Side-chain edits to a minibinder for ATPase inhibitor subunit zeta

The target is ATPase inhibitor subunit zeta from Inquilinus.

Target sequence: MTSLDSRERAIEAAFQHDQETAFRIRTRRDRLLGFWAAELIGFAGAVADAYAADLVAEGVEQRQGSAIARKVRHDLAAHGVSLSAHRLGRKIDALERLARQQVMDESGALAKE

Starting binder sequence: DNVEFGGILLARKEITLELEDGETVILNVEVVISAEMSESEVQRIIEAEQKKASKRIKGPEDLWIAKKLVRNFIRNAYEEVKAANQ

The two are predicted to dock like this:
Amino acid sequence: MTSLDSRERAIEAAFQHDQETAFRIRTRRDRLLGFWAAELIGFAGAVADAYAADLVAEGVEQRQGSAIARKVRHDLAAHGVSLSAHRLGRKIDALERLARQQVMDESGALAKE
Amino acid sequence: DNVEFGGILLARKEITLELEDGETVILNVEVVISAEMSESEVQRIIEAEQKKASKRIKGPEDLWIAKKLVRNFIRNAYEEVKAANQ
Repeated sequence: MTSLDSRERAIEAAFQHDQETAFRIRTRRDRLLGFWAAELIGFAGAVADAYAADLVAEGVEQRQGSAIARKVRHDLAAHGVSLSAHRLGRKIDALERLARQQVMDESGALAKE
Repeated sequence: DNVEFGGILLARKEITLELEDGETVILNVEVVISAEMSESEVQRIIEAEQKKASKRIKGPEDLWIAKKLVRNFIRNAYEEVKAANQ
């Protein structure tokens, strides 16, 4: 294996790790958002779990973050909860920061093992 | 008689809310709910906790959201204790 081939493999591995990390963060964010929306609607227990799981699945299928925001805003409105796109966007941003912290803490814990 | 866990729930929650002005508020809701409570007793508990939130949250949309979260949390706790005590 040449020095150039080793460098290419290292660049590719870092890219894959970054993509996996981004996916974990997005998935965690969408789950947290689903639970928050469920709380705001008044869902609990298995119904809240199902809503959050459905939202995560939608996020995996949808490549654009705006699609998740539109779905949540629609679902909230359907249950009498009116939020501006701006306020929902700020909540999503806050949950992404929380999701990133959680994912990074988990990655740090695994690396120490 | 032993009715230790029957029909009584201590419900606690930290509710985090991002206000329109960029500030973040954490509301700590802690209530005792009994399966034997009437709807009006539960509503009074909800209103008391919502009044506490109104002392910290001034924007009408922010307050509306906070009140909704507080109400839903307390109502869900009430349904939980009733279901557990059936």

All structures and binding effects here are computed predictions that experiments would have to confirm.

Candidate 1. Asp62Met + Lys68Ser, both in the binder's second helix, is predicted to be severely damaging. No reliable complex emerges. In the starting design, Asp62 forms a salt bridge with target Arg87, and Lys68 rests against target Leu40. Methionine cannot pair charges and serine has little reach, so either loss could matter.

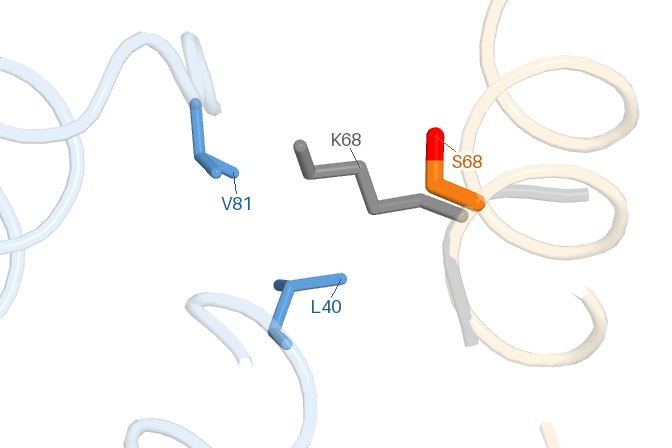
Lys68Ser overlaid on the parent's pose near target Leu40 and Val81, with the old side chain gray, the new one orange and target residues blue. Only one of the repeated predictions is pictured each time, with dashes for its possible hydrogen bonds; the discussion ignores those that don't recur across predictions.

Candidate 2. Trp64Gln + Ile65Leu, in the same helix, ranks better. Tryptophan's packing on target Val81 gives way to a hydrogen bond from glutamine to the target Ser82 backbone, plausibly a good match for that loop. Leu65 keeps target Leu83 and trades Arg87 for the more hydrophobic Leu40. Binder Glu61 gains contacts with target Leu83 and Ser84, although the second strand loses backbone hydrogen bonds. Both edits enter the parent sequence.

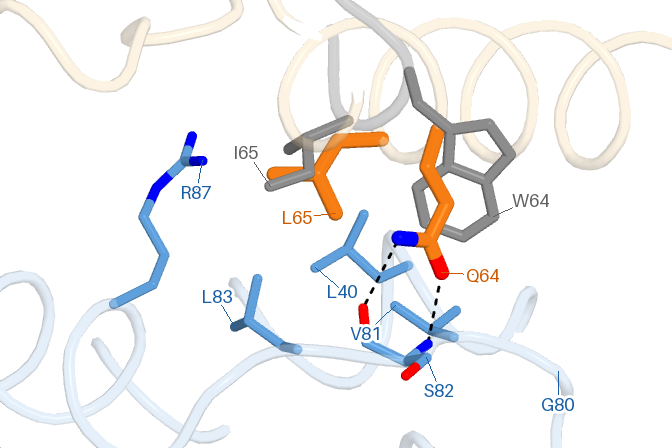
Trp64Gln + Ile65Leu with target Leu40, Val81, Ser82, Leu83 and Arg87.

Candidate 3. Glu18Phe + Glu61Asp ranks far worse, with no dependable pose. Phenylalanine removes the salt bridge between the binder's second strand and target Lys91. In the second helix, aspartate keeps the charge of Glu61 but may be too short to reach its target partners, Leu83, Ser84 and Arg87.

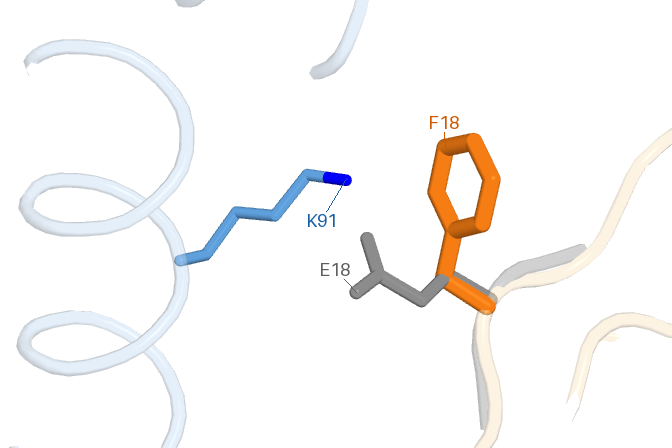
Glu18Phe overlaid on the parent's pose beside target Lys91.

Candidate 4. Lys68Tyr + Leu69Val is computed to be strongly unfavorable, and the binder's placement becomes uncertain. In the parent, Lys68 lies against target Leu40 and Val81, and Leu69 against target Glu39 and Leu40. A rigid ring may crowd this patch, while valine is shorter and less suited to a helix than leucine.

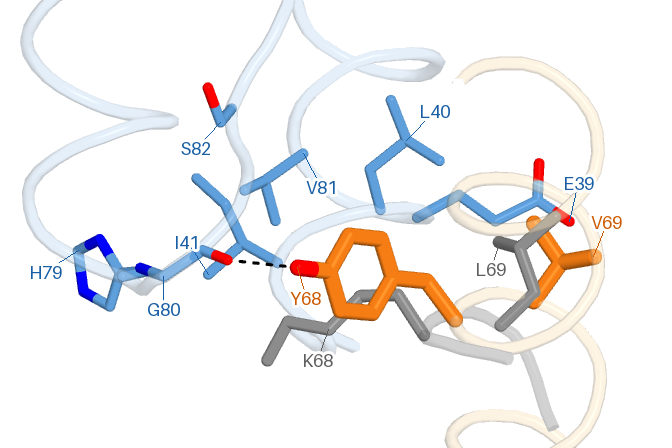
Lys68Tyr + Leu69Val near target Glu39, Leu40 and Val81.

Candidate 5. Glu20Asp + Lys68Ala is predicted to be advantageous. In a binder loop, Glu20 only packs against target Arg87, whereas Asp20 forms salt bridges with both Arg87 and Arg90, suggesting a better-placed carboxylate. Ala68 merely grazes target Leu40 and Val81. Binder Leu65 now reaches target Trp36, and binder Arg71 bonds to the target Leu40 backbone. Binder Glu61 gives up its Arg87 salt bridge but adds a hydrogen bond to target Ser84. Credit cannot be divided between the edits, and this becomes the parent sequence.

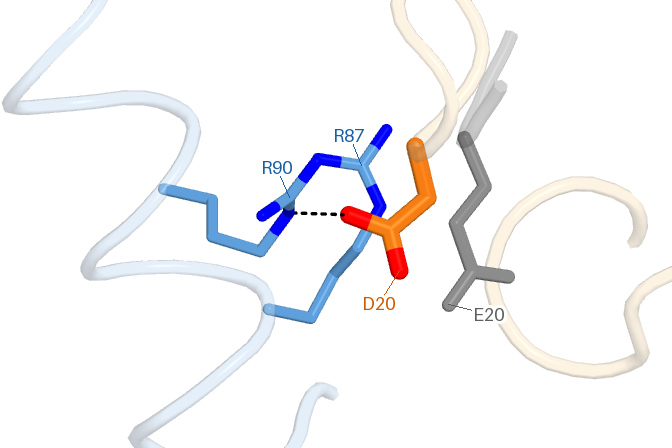
Glu20Asp beside target Arg87 and Arg90.

Candidate 6. Asn72Gln + Asn76Arg, further along the second helix, is predicted to be tolerated, ranking about level. The longer amide at 72 shifts its hydrogen bonding from the backbone of target Glu39 and Leu40 to that of Leu40 and Ile41. Arg76 bonds to the target Gly42 backbone, which Asn76 only brushes. Lost contacts from binder Glu61 and Arg71 may offset this gain. The parent sequence stays.

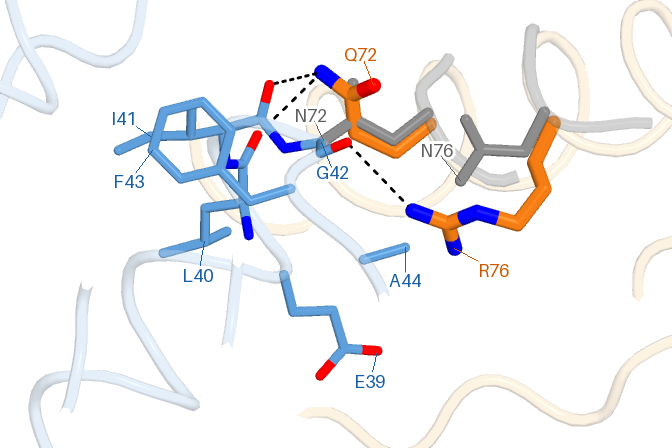
Asn72Gln + Asn76Arg along target Glu39, Leu40, Ile41 and Gly42.

Candidate 7. Glu18Asp + Leu69Gly ranks much worse. Asp18 preserves the salt bridge to target Lys91, but Gly69 loses the packing against target Glu39 and Leu40. Glycine offers no side chain and tends to loosen helices, making it the likelier cause.

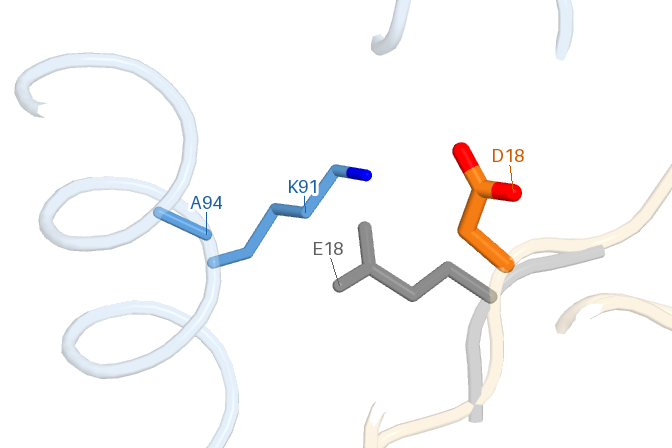
Glu18Asp near target Lys91 and Ala94.

Candidate 8. For Gln64Ser + Asn72Arg, the computed effect is highly unfavorable. Serine seems too short to keep the hydrogen bond to target Ser82. Arg72 still touches target Gly42 but loses asparagine's bonds to the Glu39 and Leu40 backbone, and binder Arg71 also lets go of Leu40. Being polar is apparently not enough without the appropriate length and shape.

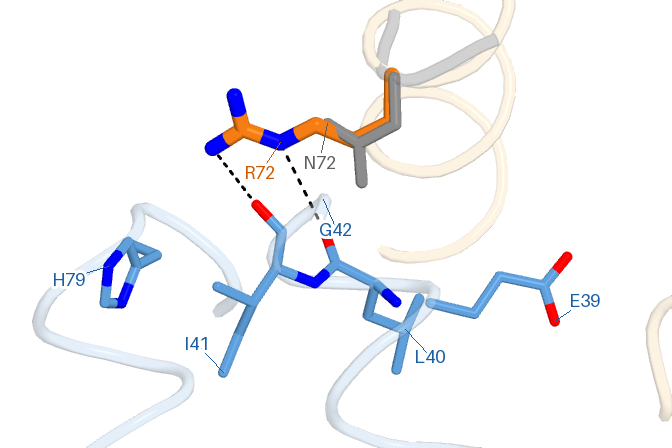
Arg72, from Asn72Arg, near target Glu39, Leu40 and Gly42.

Candidate 9. Leu19Trp + Asn72Tyr is predicted to be very damaging and yields no trustworthy pose. Leu19, on the second strand, hardly meets target Arg87, so its contacts explain little. Tyrosine replaces the amide that bonds to the backbone of target Glu39 and Leu40, and either large ring could be hard to accommodate.

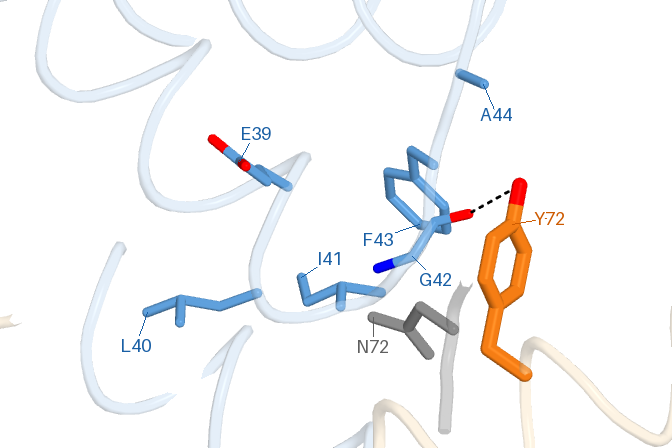
Asn72Tyr beside target Glu39, Leu40, Ile41 and Gly42.

Candidate 10. Gln64Met + Leu65Ile ranks far below the parent, with no convincing complex. Methionine lacks the amide that bonds to target Ser82. Isoleucine, the starting residue at 65, branches closer to the backbone and may fit target Trp36, Leu40 and Leu83 less well than leucine.

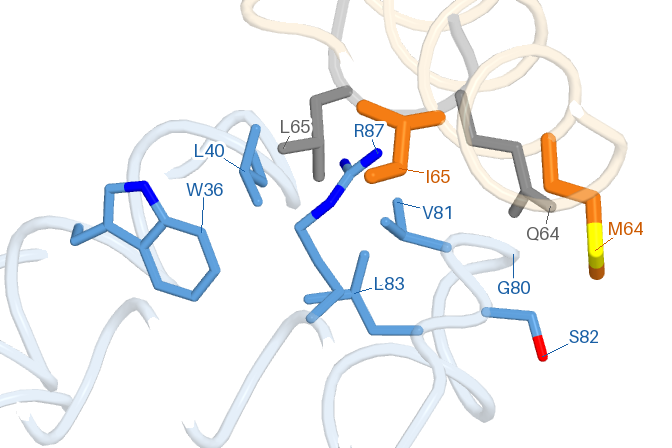
Gln64Met + Leu65Ile among target Trp36, Leu40, Ser82 and Leu83.

Candidate 11. Asp20Gln + Glu61His is computed to be markedly unfavorable. Neutral Gln20 makes a backbone hydrogen bond with target Arg90 in place of the salt bridges to Arg87 and Arg90. His61 loses the hydrogen bonds to target Ser84, and binder Glu18 parts from target Lys91. Removing acids probably weakens the match to this positively charged helix.

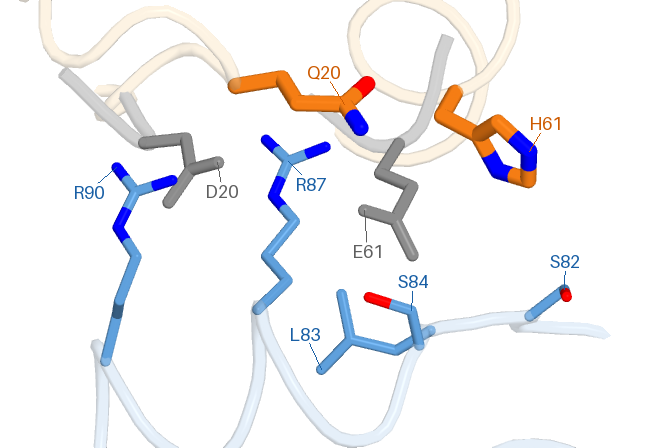
Asp20Gln + Glu61His facing target Ser84, Arg87 and Arg90.

Candidate 12. Ala68Ile + Leu69Val ranks far worse. Ile68 adds packing against target Leu40 and Val81, but Val69 loses target Glu39 and only skims Leu40. Binder Leu65 slips off target Trp36, and binder Arg71 loses its hydrogen bond, though Glu61 regains a salt bridge to target Arg87. Added bulk at 68 seems unable to replace leucine's reach at 69.

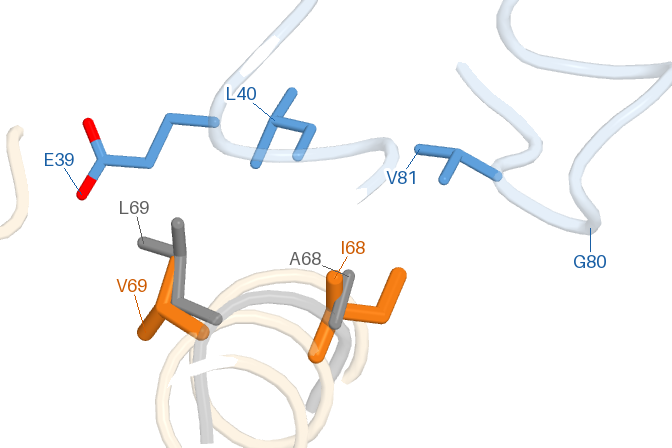
Ala68Ile + Leu69Val against target Glu39, Leu40 and Val81.

Candidate 13. The prediction for Asp20Trp + Arg71Gln is severely damaging. Trp20 spreads over target His86, Arg87 and Arg90 and makes a backbone hydrogen bond, but the salt bridges disappear. Gln71 fails to hold the target Leu40 backbone. Broader packing appears to be a poor substitute for these polar interactions.

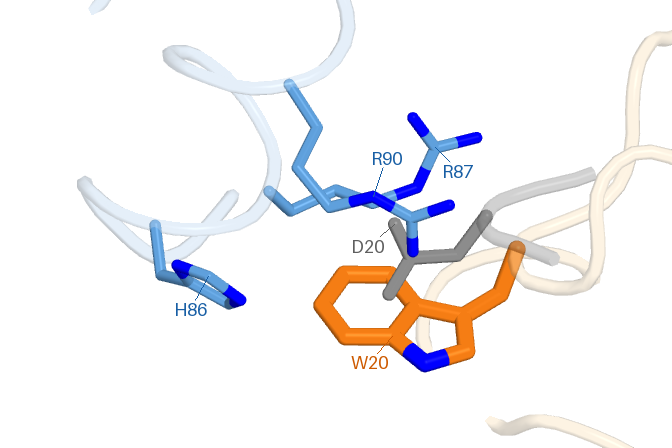
Asp20Trp beside target His86, Arg87 and Arg90.

Candidate 14. Glu18His + Asn72Tyr ranks much worse and cannot be placed reliably. The edits remove both the acid paired with target Lys91 and the amide bonded to the target Glu39 and Leu40 backbone. Tyr72 also features in candidate 9, which casts suspicion on it without isolating its effect.

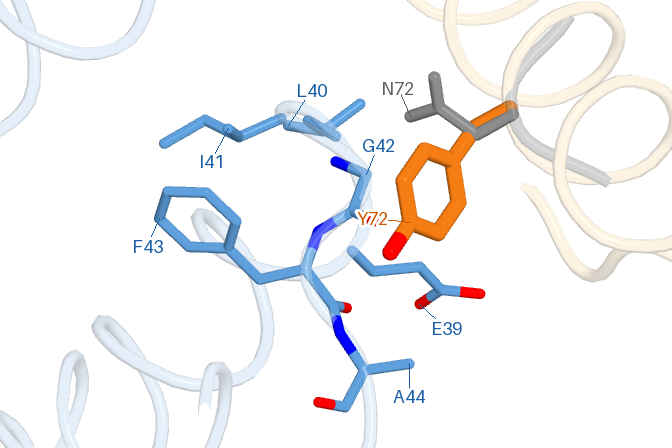
Asn72Tyr overlaid on the parent's pose near target Glu39, Leu40 and Gly42.

Candidate 15. Glu61Lys + Gln64Glu is computed to be strongly unfavorable. Lys61 loses the bonds to target Ser84 and brings positive charge near target Arg87. Glu64 loses target Ser82, perhaps because a carboxylate cannot donate a hydrogen bond as an amide can. The salt bridges from binder Glu18 to target Lys91 and from binder Asp20 to target Arg87 also break.

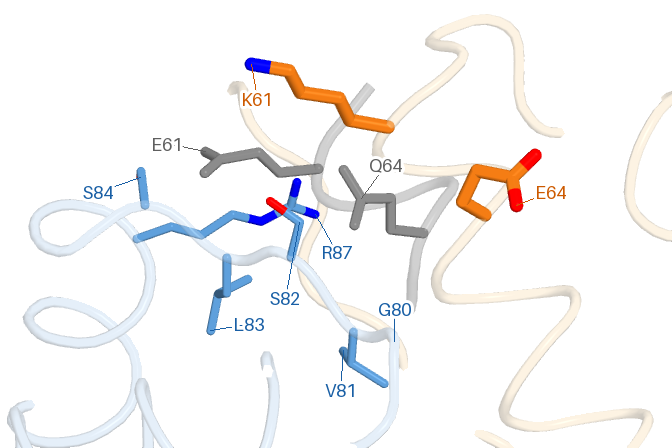
Glu61Lys + Gln64Glu near target Ser82, Ser84 and Arg87.

Candidate 16. Glu18Asp + Ala68Asn ranks worse. Asp18 keeps target Lys91 and adds a backbone hydrogen bond with target Arg87, while polar Asn68 makes only glancing contact around target Leu40 and Val81. The losses lie elsewhere, between binder Leu65 and target Trp36 and between binder Arg71 and target Leu40, hinting at a shifted helix. The milder decline than in candidate 7 supports glycine's role there.

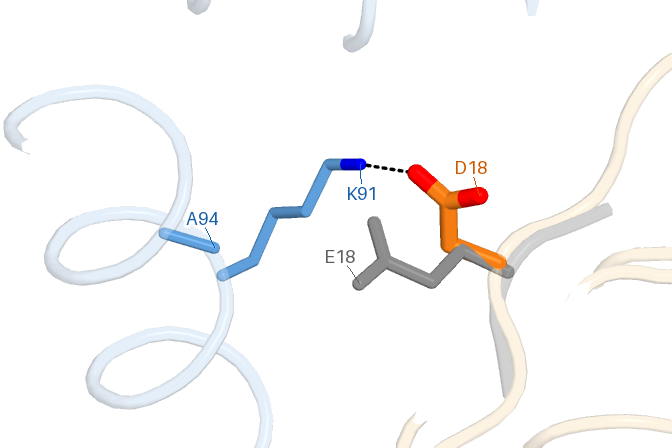
Glu18Asp with target Lys91 and Ala94.

Candidate 17. Ala68Tyr + Leu69Tyr is predicted to be highly damaging, leaving no credible pose. In the parent, alanine sits lightly by target Leu40 and Val81 while leucine packs on target Glu39 and Leu40. Adjacent aromatic rings probably overfill this space.

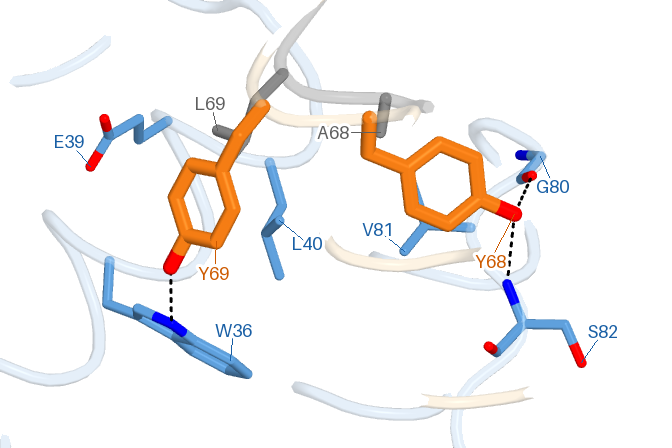
Ala68Tyr + Leu69Tyr near target Trp36, Glu39, Leu40 and Val81.

Candidate 18. Asp20Ser + Asn72His falls far down the ranking, and its pose is unresolved. Serine cannot form salt bridges with target Arg87 and Arg90. Histidine can make hydrogen bonds, but its ring may not reproduce asparagine's fit to the target Glu39 and Leu40 backbone.

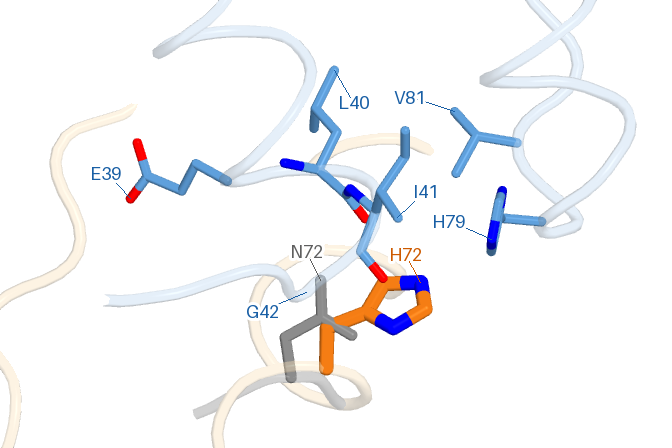
Asn72His near target Glu39, Leu40, Gly42 and His79.

Candidate 19. Glu18Ala + Leu69Trp is computed to be very unfavorable. Ala18 makes a backbone hydrogen bond with target Arg87 but forfeits the Lys91 salt bridge. Trp69 still packs against target Glu39 and Leu40, yet its neighbors rearrange: binder Asn72 switches from target Glu39 to Ile41, Leu65 leaves target Trp36, and Arg71 releases target Leu40. Lost charge and added bulk may both contribute.

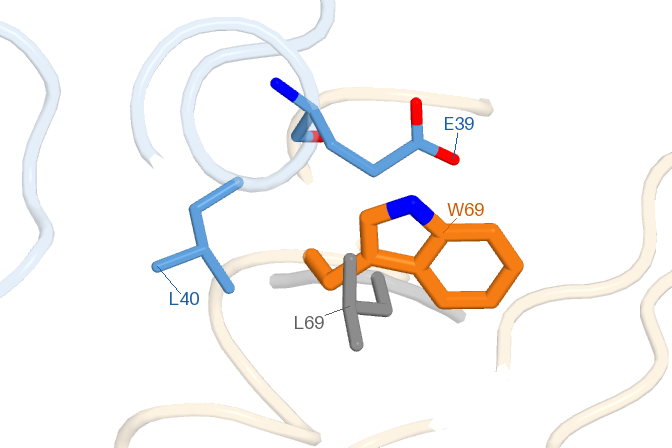
Leu69Trp against target Glu39 and Leu40.

The best design is candidate 5, which carries Glu20Asp + Trp64Gln + Ile65Leu + Lys68Ala. It ranks far better than the starting design, and its interface is predicted with confidence.

Final binder sequence: DNVEFGGILLARKEITLELDDGETVILNVEVVISAEMSESEVQRIIEAEQKKASKRIKGPEDLQLAKALVRNFIRNAYEEVKAANQ

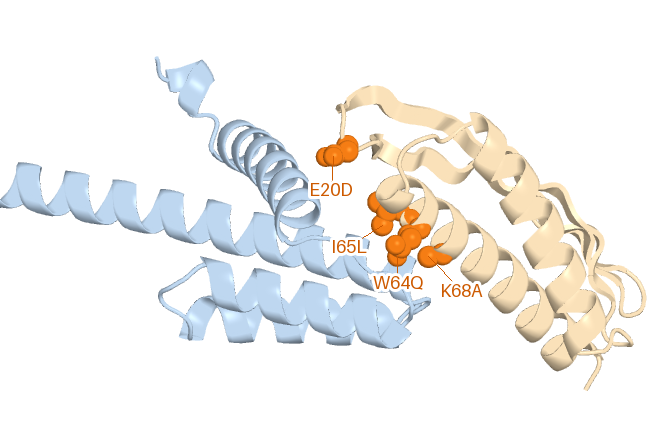
The final complex, with the target pale blue, the binder pale orange and side chains that differ from the start as orange spheres.

For this target, the predictions favor acids facing its basic helix: binder Asp20 with target Arg87 and Arg90, Asp62 with Arg87, and Glu18 with Lys91. Binder Glu61 holds target Ser84, and the unedited Lys13 pairs with target Glu39. The hydrophobic patch formed by target Trp36, Leu40 and Leu83 appears best served by leucines at binder positions 65 and 69, with a small alanine at 68.

Around that patch, the predictions favor side chains that bond to the target backbone: binder Gln64 to Ser82, Arg71 to Leu40, and Asn72 to Glu39 and Leu40. Glutamine at 72 is tolerated alongside Arg76. They disfavor removing or reversing the acidic charges, shortening Leu69, replacing the amides at 64 and 72 with other chemistry, and placing aromatic rings at 68, 69 or 72. Because every edit comes paired with another, these preferences for individual positions remain inferences.